# A nanobody on the helical face of TipAS

The target is the antibiotic-recognition domain of a TipAS protein from Eubacteriales, and the binder is a nanobody of 113 residues. The site poses a mixed chemical problem. Its helices present greasy and aromatic side chains (F36, V40, L55, V56, Y33, Y62), but acids (E19, E37, E59, D66) and the base R41 are threaded among them. A binder has to bury apolar surface without stranding charge. Residues are numbered sequentially along each chain shown.

Target sequence: MQNESFEKAMESFIEQRIEDCGMRGNDSLQEVYQQFEQAVRTLQSMLMPEQAKALVKFENAYSRVDGETTNCYYRAGFSDAVEFLLGWRDGKWK

Starting nanobody: QVQLQESGGGLVQPGGSLRLSCAASGTSLLGRKMGWYRQAPGKERELVASIGRFGLLEYAESVEGRFTISRDNVKNTLYLQMNSLKPEDTAMYYCRDEDSESWGQGTQVTVSS

Predicted starting complex, target first:
Amino acid sequence: MQNESFEKAMESFIEQRIEDCGMRGNDSLQEVYQQFEQAVRTLQSMLMPEQAKALVKFENAYSRVDGETTNCYYRAGFSDAVEFLLGWRDGKWK
Amino acid sequence: QVQLQESGGGLVQPGGSLRLSCAASGTSLLGRKMGWYRQAPGKERELVASIGRFGLLEYAESVEGRFTISRDNVKNTLYLQMNSLKPEDTAMYYCRDEDSESWGQGTQVTVSS
């Protein structure tokens, strides 16, 4: 078995965990998304069709930023938790 | 796995209304780009409406003003409200999760007198 197979499994696990967080019904996240959606729809209703096309491109670009940010922070949190637990085990935090 | 199940299609008179539903499982619809597509016999599948990750709405020119896409995050369901239906709206309607590129199996809408 090669490191590529383990890496694929870990990536799949992390992706699954990120998706599962969305499905847990986090009330705060749901509320923020709803408020953001209302604001976006309000803005869209104020724009001429040509301007609204630019807003579509903006949303698509920001969606990519949001996805990468989520992935970055989840991986950092996972790594930090492992590091913290190993430090506790090894007496590093006395 | 993302699974999408459409419902709400049927036979309706011109000028009538229908509301399509797309129930999702295996993922939350919260913050996902979703779309409704349709395919008439002998034609290619075309985008009808989409709702972006943060709620931006897009509509095909042929349905703008008549159709409304929305989602209910509590029920994890995407909707398409279709008003003022015309015979040219007759098609199989599909729900799509744009992020995973998953499709539902479709629901038939037939507008005929």

In the starting model, the binder's CDR2 does most of the work. F54 sits among the target's Y33, F36, E59, Y62, S63 and D66, and L56 lies against V40, Q44, L55, V56 and E59. CDR1 reaches the target's E19, M23, Q30 and Y33, while framework R71 pairs with E37.

The structures are models, and every effect on binding is likewise a computed judgement, drawn from how a structure prediction model rates the interface; nothing here is measured. Each mutant is compared with the baseline, the best design so far.

## 1. S28->T, G31->R, R53->K, E58->V

With these four replacements, two in CDR1 and two in CDR2, the modelled interaction gets stronger, and the mutant becomes the baseline. T28 keeps the packing of S28 on the target's M23. G31 only grazes Y33, whereas R31 packs on it and its side chain hydrogen-bonds to the backbone of G22. K53 stays against S63 and adds a salt bridge with D66. V58 rests on V56, as E58 did. L30 loses its packing on Q30 and Y33. The new charge pairing with D66 may help, but the four effects cannot be separated.

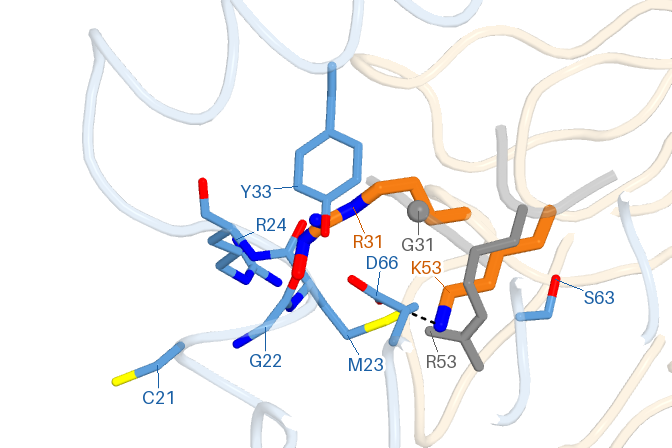
Close-up of R53->K and G31->R near the target's G22, M23, Y33, S63 and D66, with the old side chains in gray, the new ones in orange and the target's residues in blue. In every panel, a dashed line is a polar contact in that particular model; only those that persist from model to model count as bonds in the text.

## 2. L56->V

This single CDR2 replacement makes the modelled interaction stronger again, and V56 is carried forward. L56 packs on the target's V40, Q44, L55, V56 and E59; the shorter V56 gives up V40 and Q44 but holds the other three, along with its backbone hydrogen bond to E59. Around it, L30 regains Q30 and Y33, and K53 gains a backbone bond to E59. There are losses too: K33 to N60, G55 to R41, and V58 on V56. A plausible inference is that the smaller side chain lets neighbouring binder residues settle better.

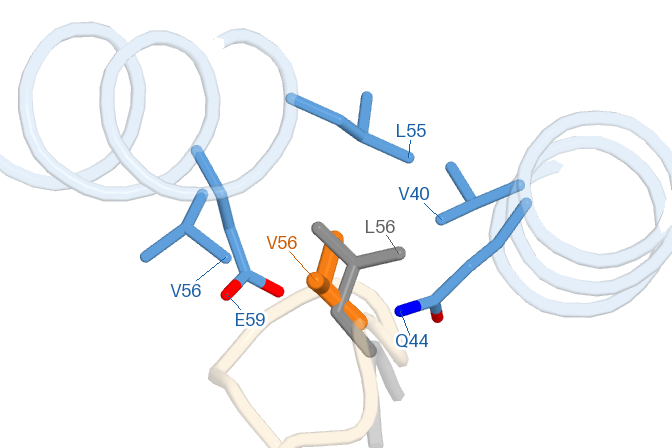
Close-up of L56->V beside the target's V40, Q44, L55, V56 and E59.

## 3. L30->Y

Swapping this CDR1 leucine for tyrosine leaves the modelled interaction essentially unchanged, so the baseline stays. L30 packs on the target's Q30 and Y33, and Y30 packs on the same pair. This patch seems able to take either an aliphatic or an aromatic side chain, with no predicted benefit from the ring.

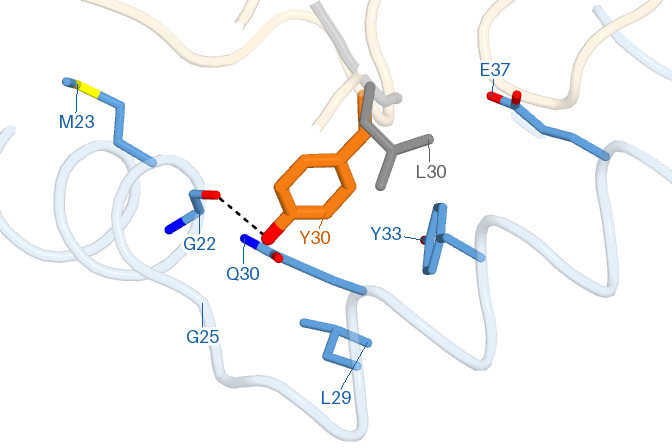
Close-up of L30->Y near the target's Q30 and Y33.

## 4. G26->R, I51->V, K53->R, V56->P

Together these replacements make the modelled interaction much weaker, and the baseline stands. The model no longer places the binder with confidence, so there are no new contacts to interpret. In the baseline, K53 pairs with the target's D66 and packs on S63, V56 packs on L55, V56 and E59, and G26 and I51 make only slight contact. Proline is a suspect, since it restricts the backbone exactly where V56 uses its own backbone to bond E59, but the other three changes share the blame.

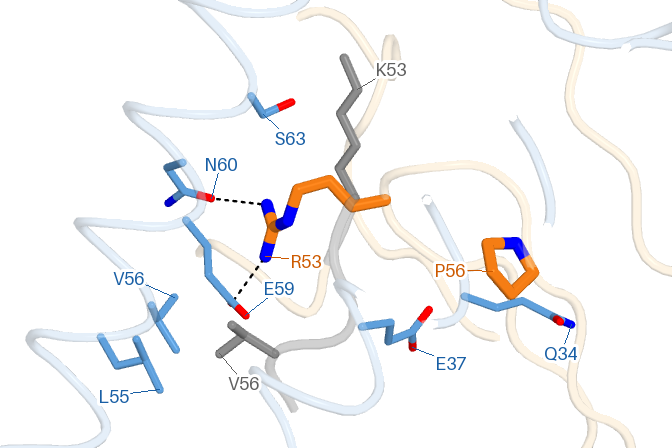
Close-up of K53->R and V56->P near the target's L55, V56, E59 and S63.

## 5. L30->S

Cutting L30 back to serine produces no real change in the modelled interaction, and the baseline is kept. The leucine's packing on the target's Q30 and Y33 disappears, and S30 makes no lasting contact of its own. The inference is that this packing contributes little to the predicted strength.

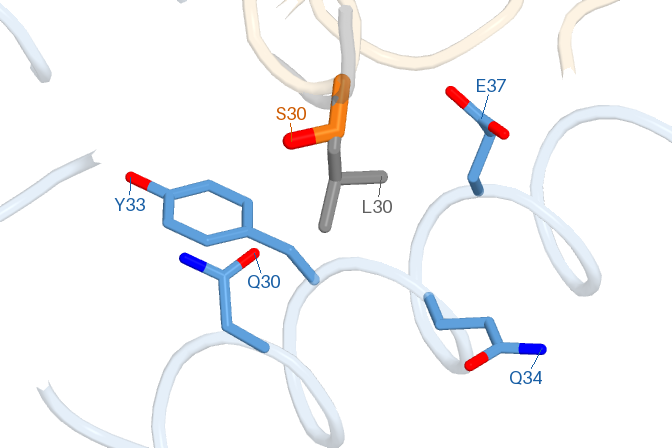
Close-up of L30->S near the target's Q30 and Y33.

## 6. T27->V, L30->I, R31->L, L57->F

For this mutant, three changes in CDR1 and one in CDR2, the modelled interaction gets weaker, and the baseline remains. V27 loses the light touch of T27 on the target's E19 and M23. I30 keeps Y33 but not Q30. L31 also keeps Y33, while the bond from R31's side chain to the backbone of G22 is gone. F57 retains the backbone bond to Q44 and now packs on that residue as well. The contacts do not show which replacement does the harm.

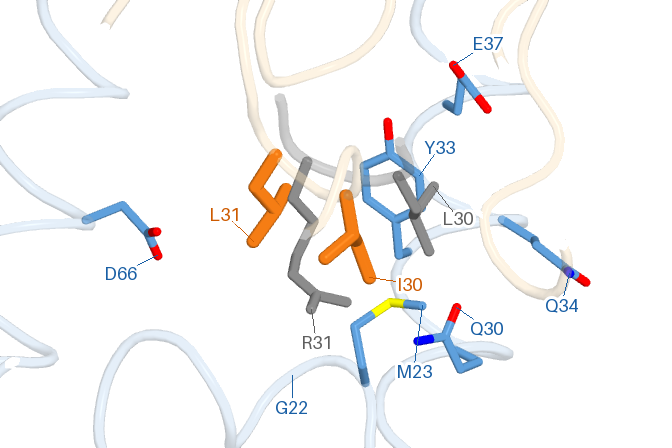
Close-up of R31->L and L30->I near the target's G22, Q30 and Y33.

## 7. G26->S, L30->I, L57->Y, V58->I

The modelled interaction holds level with these four replacements, and none is carried forward. S26 gains a backbone bond to the target's R24, and I30 keeps Q30 while losing Y33. Y57 packs on R41 and Q44 and preserves the backbone bond to Q44 that L57 makes. I58 packs on V56, which V58 only grazes, and framework I69 picks up a backbone bond to R41. The larger side chains make more contacts at the edge of CDR2, yet the contacts do not explain why this brings no predicted gain.

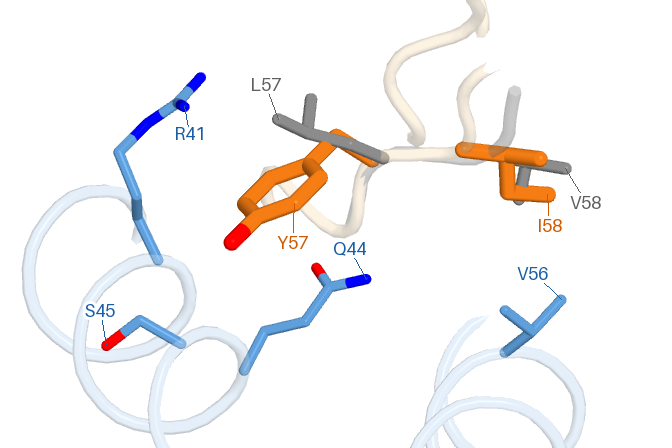
Close-up of L57->Y and V58->I near the target's R41, Q44 and V56.

## 8. R31->G

Removing the arginine side chain leaves the modelled interaction about where it was, and the baseline keeps R31. Gone are the side chain's bond to the backbone of the target's G22 and its packing on G22 and Y33; G31 merely skims Y33 and E37. Elsewhere, K53 now packs on and hydrogen-bonds to Y33, and L30 reaches Q34. These new contacts may offset what the arginine gave.

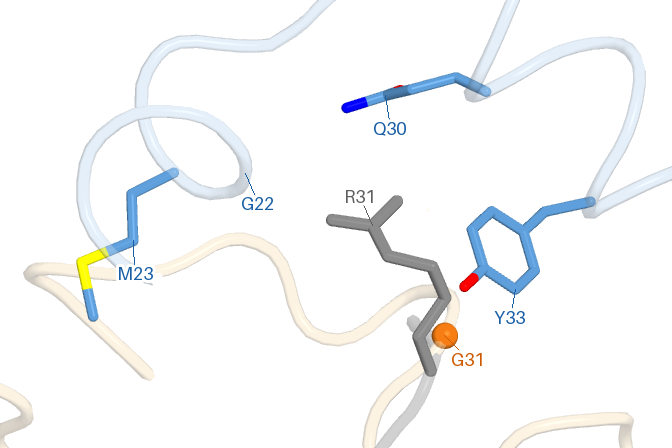
Close-up of R31->G near the target's G22, M23, Q30 and Y33.

## 9. L57->V

In CDR2, trimming L57 to valine is neutral for the modelled interaction, and the baseline does not move. L57 holds the target's Q44 through a backbone hydrogen bond, and V57 does the same, while L30 additionally touches Q34. Since the bond belongs to the backbone, the side chain's size probably matters little here.

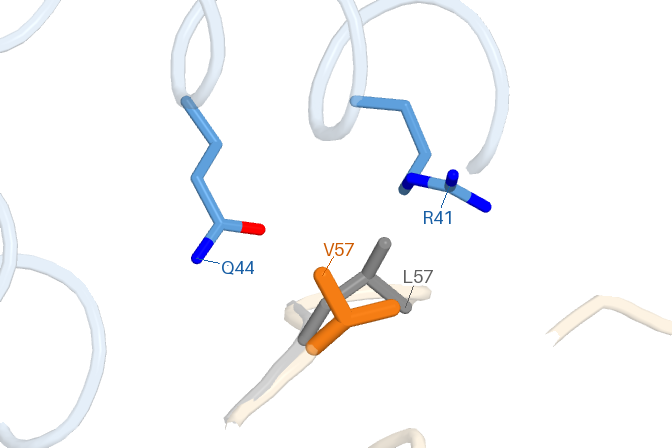
Close-up of L57->V near the target's R41 and Q44.

## 10. L30->M, R32->I, K53->R, L57->N

This combination weakens the modelled interaction, so the baseline is retained. M30 packs on the target's Q30 and Y33 just as L30 does, and N57 keeps the backbone bond to Q44. The losses lie elsewhere: I32 cannot replace R32's salt bridge with E19, and R53 keeps its backbone bond to E59 but not the packing on S63 or the salt bridge with D66. Losing two charge pairs at once fits the weaker prediction, though the mutant does not say which matters more.

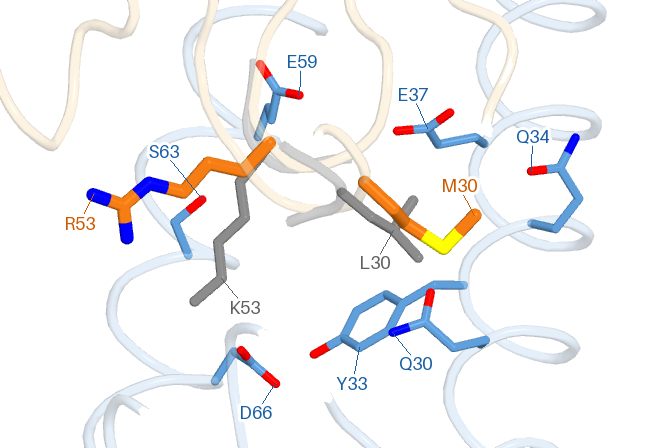
Close-up of K53->R and L30->M near the target's Q30, Y33, E59, S63 and D66.

## 11. L57->I

Isoleucine at position 57 makes no appreciable difference to the modelled interaction, and L57 stays in the baseline. I57 keeps the backbone bond to the target's Q44 and adds packing on R41, while L30 loses Q30 and Y33. As the serine at position 30 suggests, that loss probably costs little.

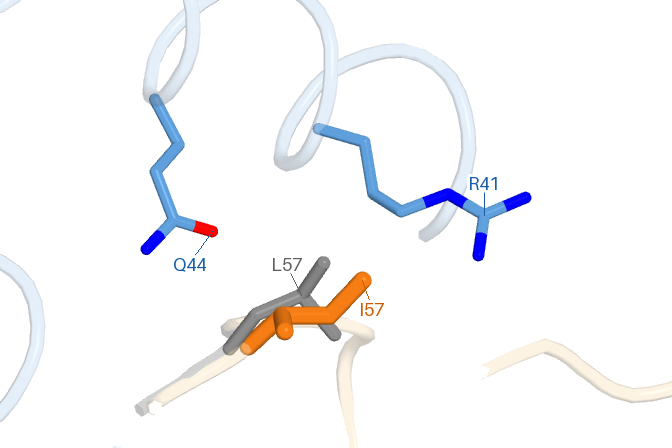
Close-up of L57->I near the target's R41 and Q44.

## 12. G26->N, L30->I, G52->L, F54->I

Here the modelled interaction gets weaker, and the baseline is unchanged. I54 keeps the target's F36, E59 and Y62 and reaches V40 and F58, but F54's packing on Y33, S63 and D66 is lost. L52 packs on E59, I30 matches L30, and N26 touches M23 as lightly as G26. T28 trades its packing on M23 for a backbone bond, while R31 loses G22 and G55 loses E59. Isoleucine has no aromatic ring to set against Y33, which may contribute, but four changes arrive together.

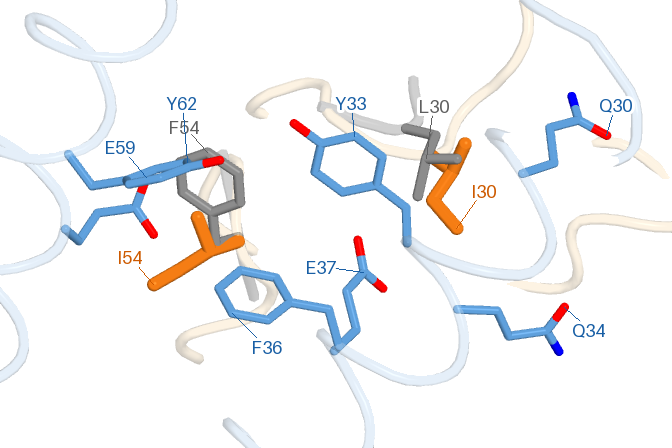
Close-up of F54->I and L30->I near the target's Y33, F36, E59 and Y62.

## 13. R31->K

Exchanging one base for another at position 31 has no clear effect on the modelled interaction, and R31 remains. K31 packs on and hydrogen-bonds to the target's Y33 and forms a salt bridge with D66, in place of R31's contacts with G22. In turn, K53 loses S63 and D66. One lysine appears to take over the acid from the other, which would explain the lack of net gain.

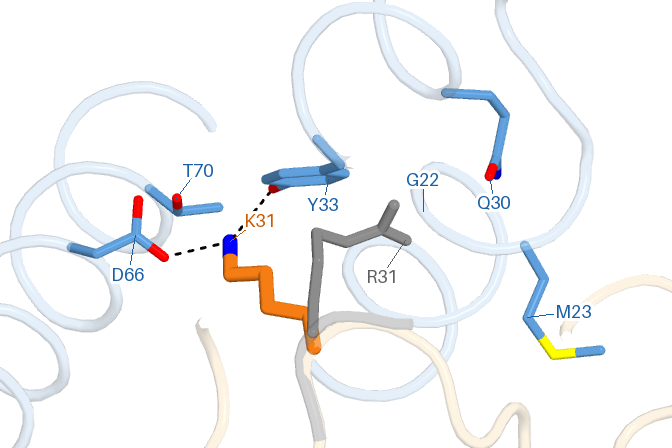
Close-up of R31->K near the target's G22, Y33 and D66.

## 14. G26->P, R31->Y, G52->D, V58->I

With this set the modelled interaction becomes much weaker, and the baseline stands. No reliable placement of the binder survives, so the contacts cannot explain the drop directly. In the baseline, G52 lies close to the target's E59; an aspartate there would bring two negative charges together, a possible but unisolated cause.

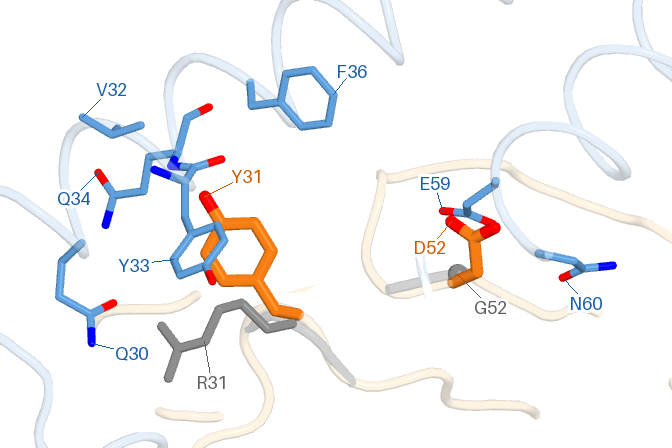
R31->Y and G52->D laid onto the earlier design's pose, near the target's Q30, Y33, F36 and E59.

## 15. I51->D

An acid in place of this CDR2 isoleucine leaves the modelled interaction roughly equal, and the baseline keeps I51. I51 only brushes the target's E37 and R41, whereas D51 forms a salt bridge with R41, and G55 gains a backbone bond to R41. Against that, R32 loses E19, R71 loses E37, and L30 loses Y33. The new charge pair is probably offset by the two that vanish.

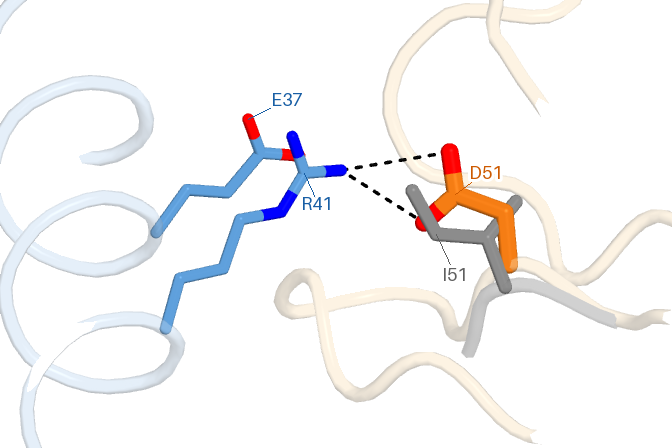
Close-up of I51->D near the target's E37 and R41.

## 16. L30->I, I51->D, F54->L, V56->T

This mutant's modelled interaction is much weaker, and nothing is carried forward. L54 keeps the target's F36, E59 and Y62 but loses Y33, S63 and D66. T56 preserves the packing of V56 and adds a side-chain bond to E59. D51 pairs with R41 but sits near the like-charged E37, whose bridge to R71 is lost; I30 hardly reaches Q30, and G55 bonds R41. Because I51->D alone is neutral, suspicion shifts towards the loss of F54's ring, though V56->T or the combination could also be responsible.

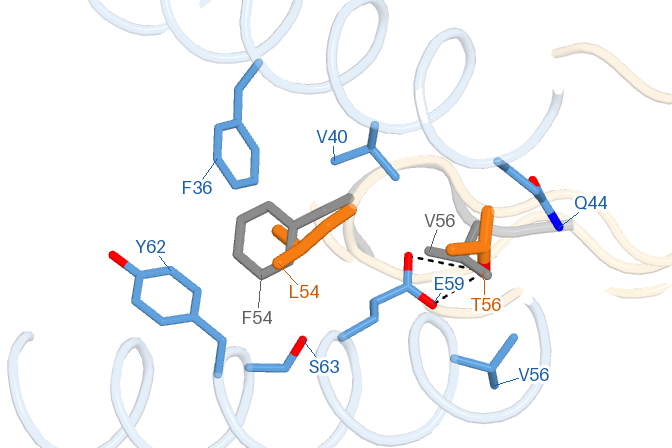
Close-up of F54->L and V56->T near the target's F36, V56, E59, Y62 and S63.

## 17. R31->Q, K53->R, F54->S, L57->Y

The modelled interaction again falls sharply, and the baseline holds. The binder's position is too uncertain to read contacts from. F54 normally packs on six target residues, from Y33 to D66, and serine is too small and polar to fill that role, so its loss is a reasonable suspect. The other three replacements still cloud the case.

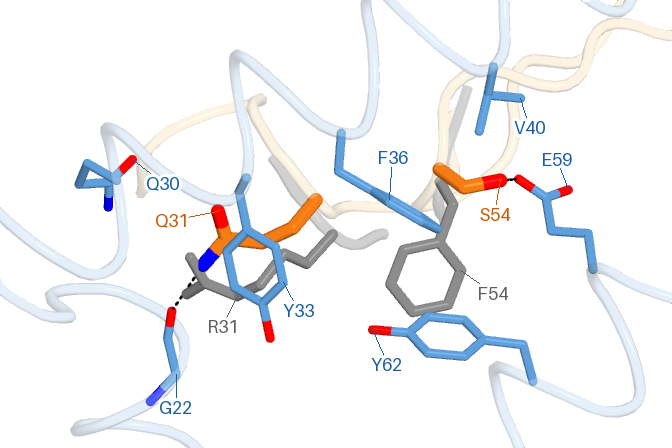
Close-up of F54->S and R31->Q near the target's Y33, F36, E59 and Y62.

## 18. L29->V

This lone CDR1 replacement makes the modelled interaction stronger, and V29 joins the baseline. Neither L29 nor V29 of the binder makes a lasting contact with the target, so the effect must be indirect. Nearby, R31 now bonds through its side chain to the backbone of M23 and to Q30, and packs on the target's own L29, while L30 loses Y33. Perhaps the smaller side chain lets CDR1 sit in a way that suits R31.

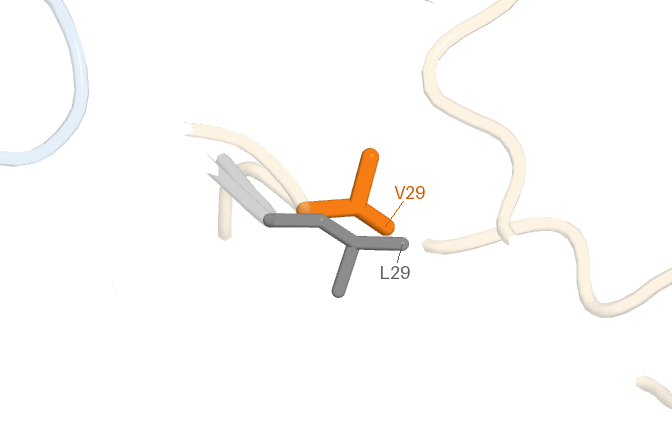
Close-up of the binder's L29->V, with no target residue near enough to be drawn.

## The overall best design

The last mutant is the best overall, with T28, V29, R31, K53, V56 and V58 differing from the start. Its modelled interaction is much stronger than the starting design's, and the predicted interface is held with moderate confidence.

Final nanobody: QVQLQESGGGLVQPGGSLRLSCAASGTTVLRRKMGWYRQAPGKERELVASIGKFGVLVYAESVEGRFTISRDNVKNTLYLQMNSLKPEDTAMYYCRDEDSESWGQGTQVTVSS

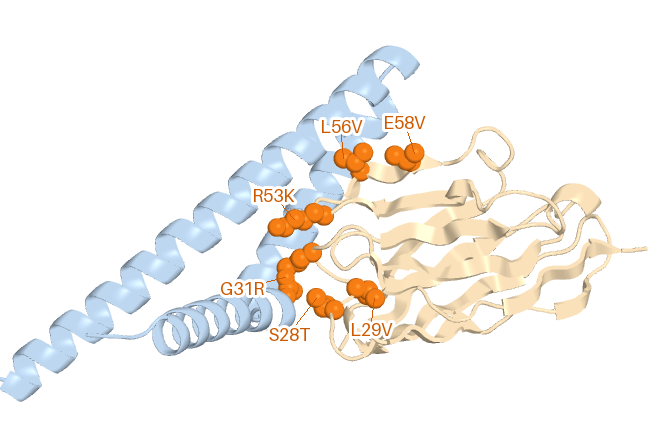
The whole final complex, with the target in pale blue, the binder in pale orange and the side chains that differ from the start as orange spheres.

## What this target wants from a binder

The predictions favor a CDR2 anchored by a large aromatic at 54, set among the target's Y33, F36, E59 and Y62. Isoleucine, leucine and serine there all appear in weaker mutants, though never alone. At 56 a compact, branched apolar residue is preferred: valine beats leucine directly, while proline and threonine occur only in much weaker combinations. Lysine at 53 can answer D66, and each return to arginine comes in a weaker group. Position 57 holds Q44 through its backbone, so valine or isoleucine serves as well as leucine.

CDR1 is more forgiving. Position 30 accepts tyrosine or serine, and 31 accepts arginine, lysine or glycine, with no predicted change. Valine at 29 helps without touching the target. It seems prudent to avoid proline at 26 or 56 and an acid at 52 near E59, although these warnings come from combined replacements and remain tentative.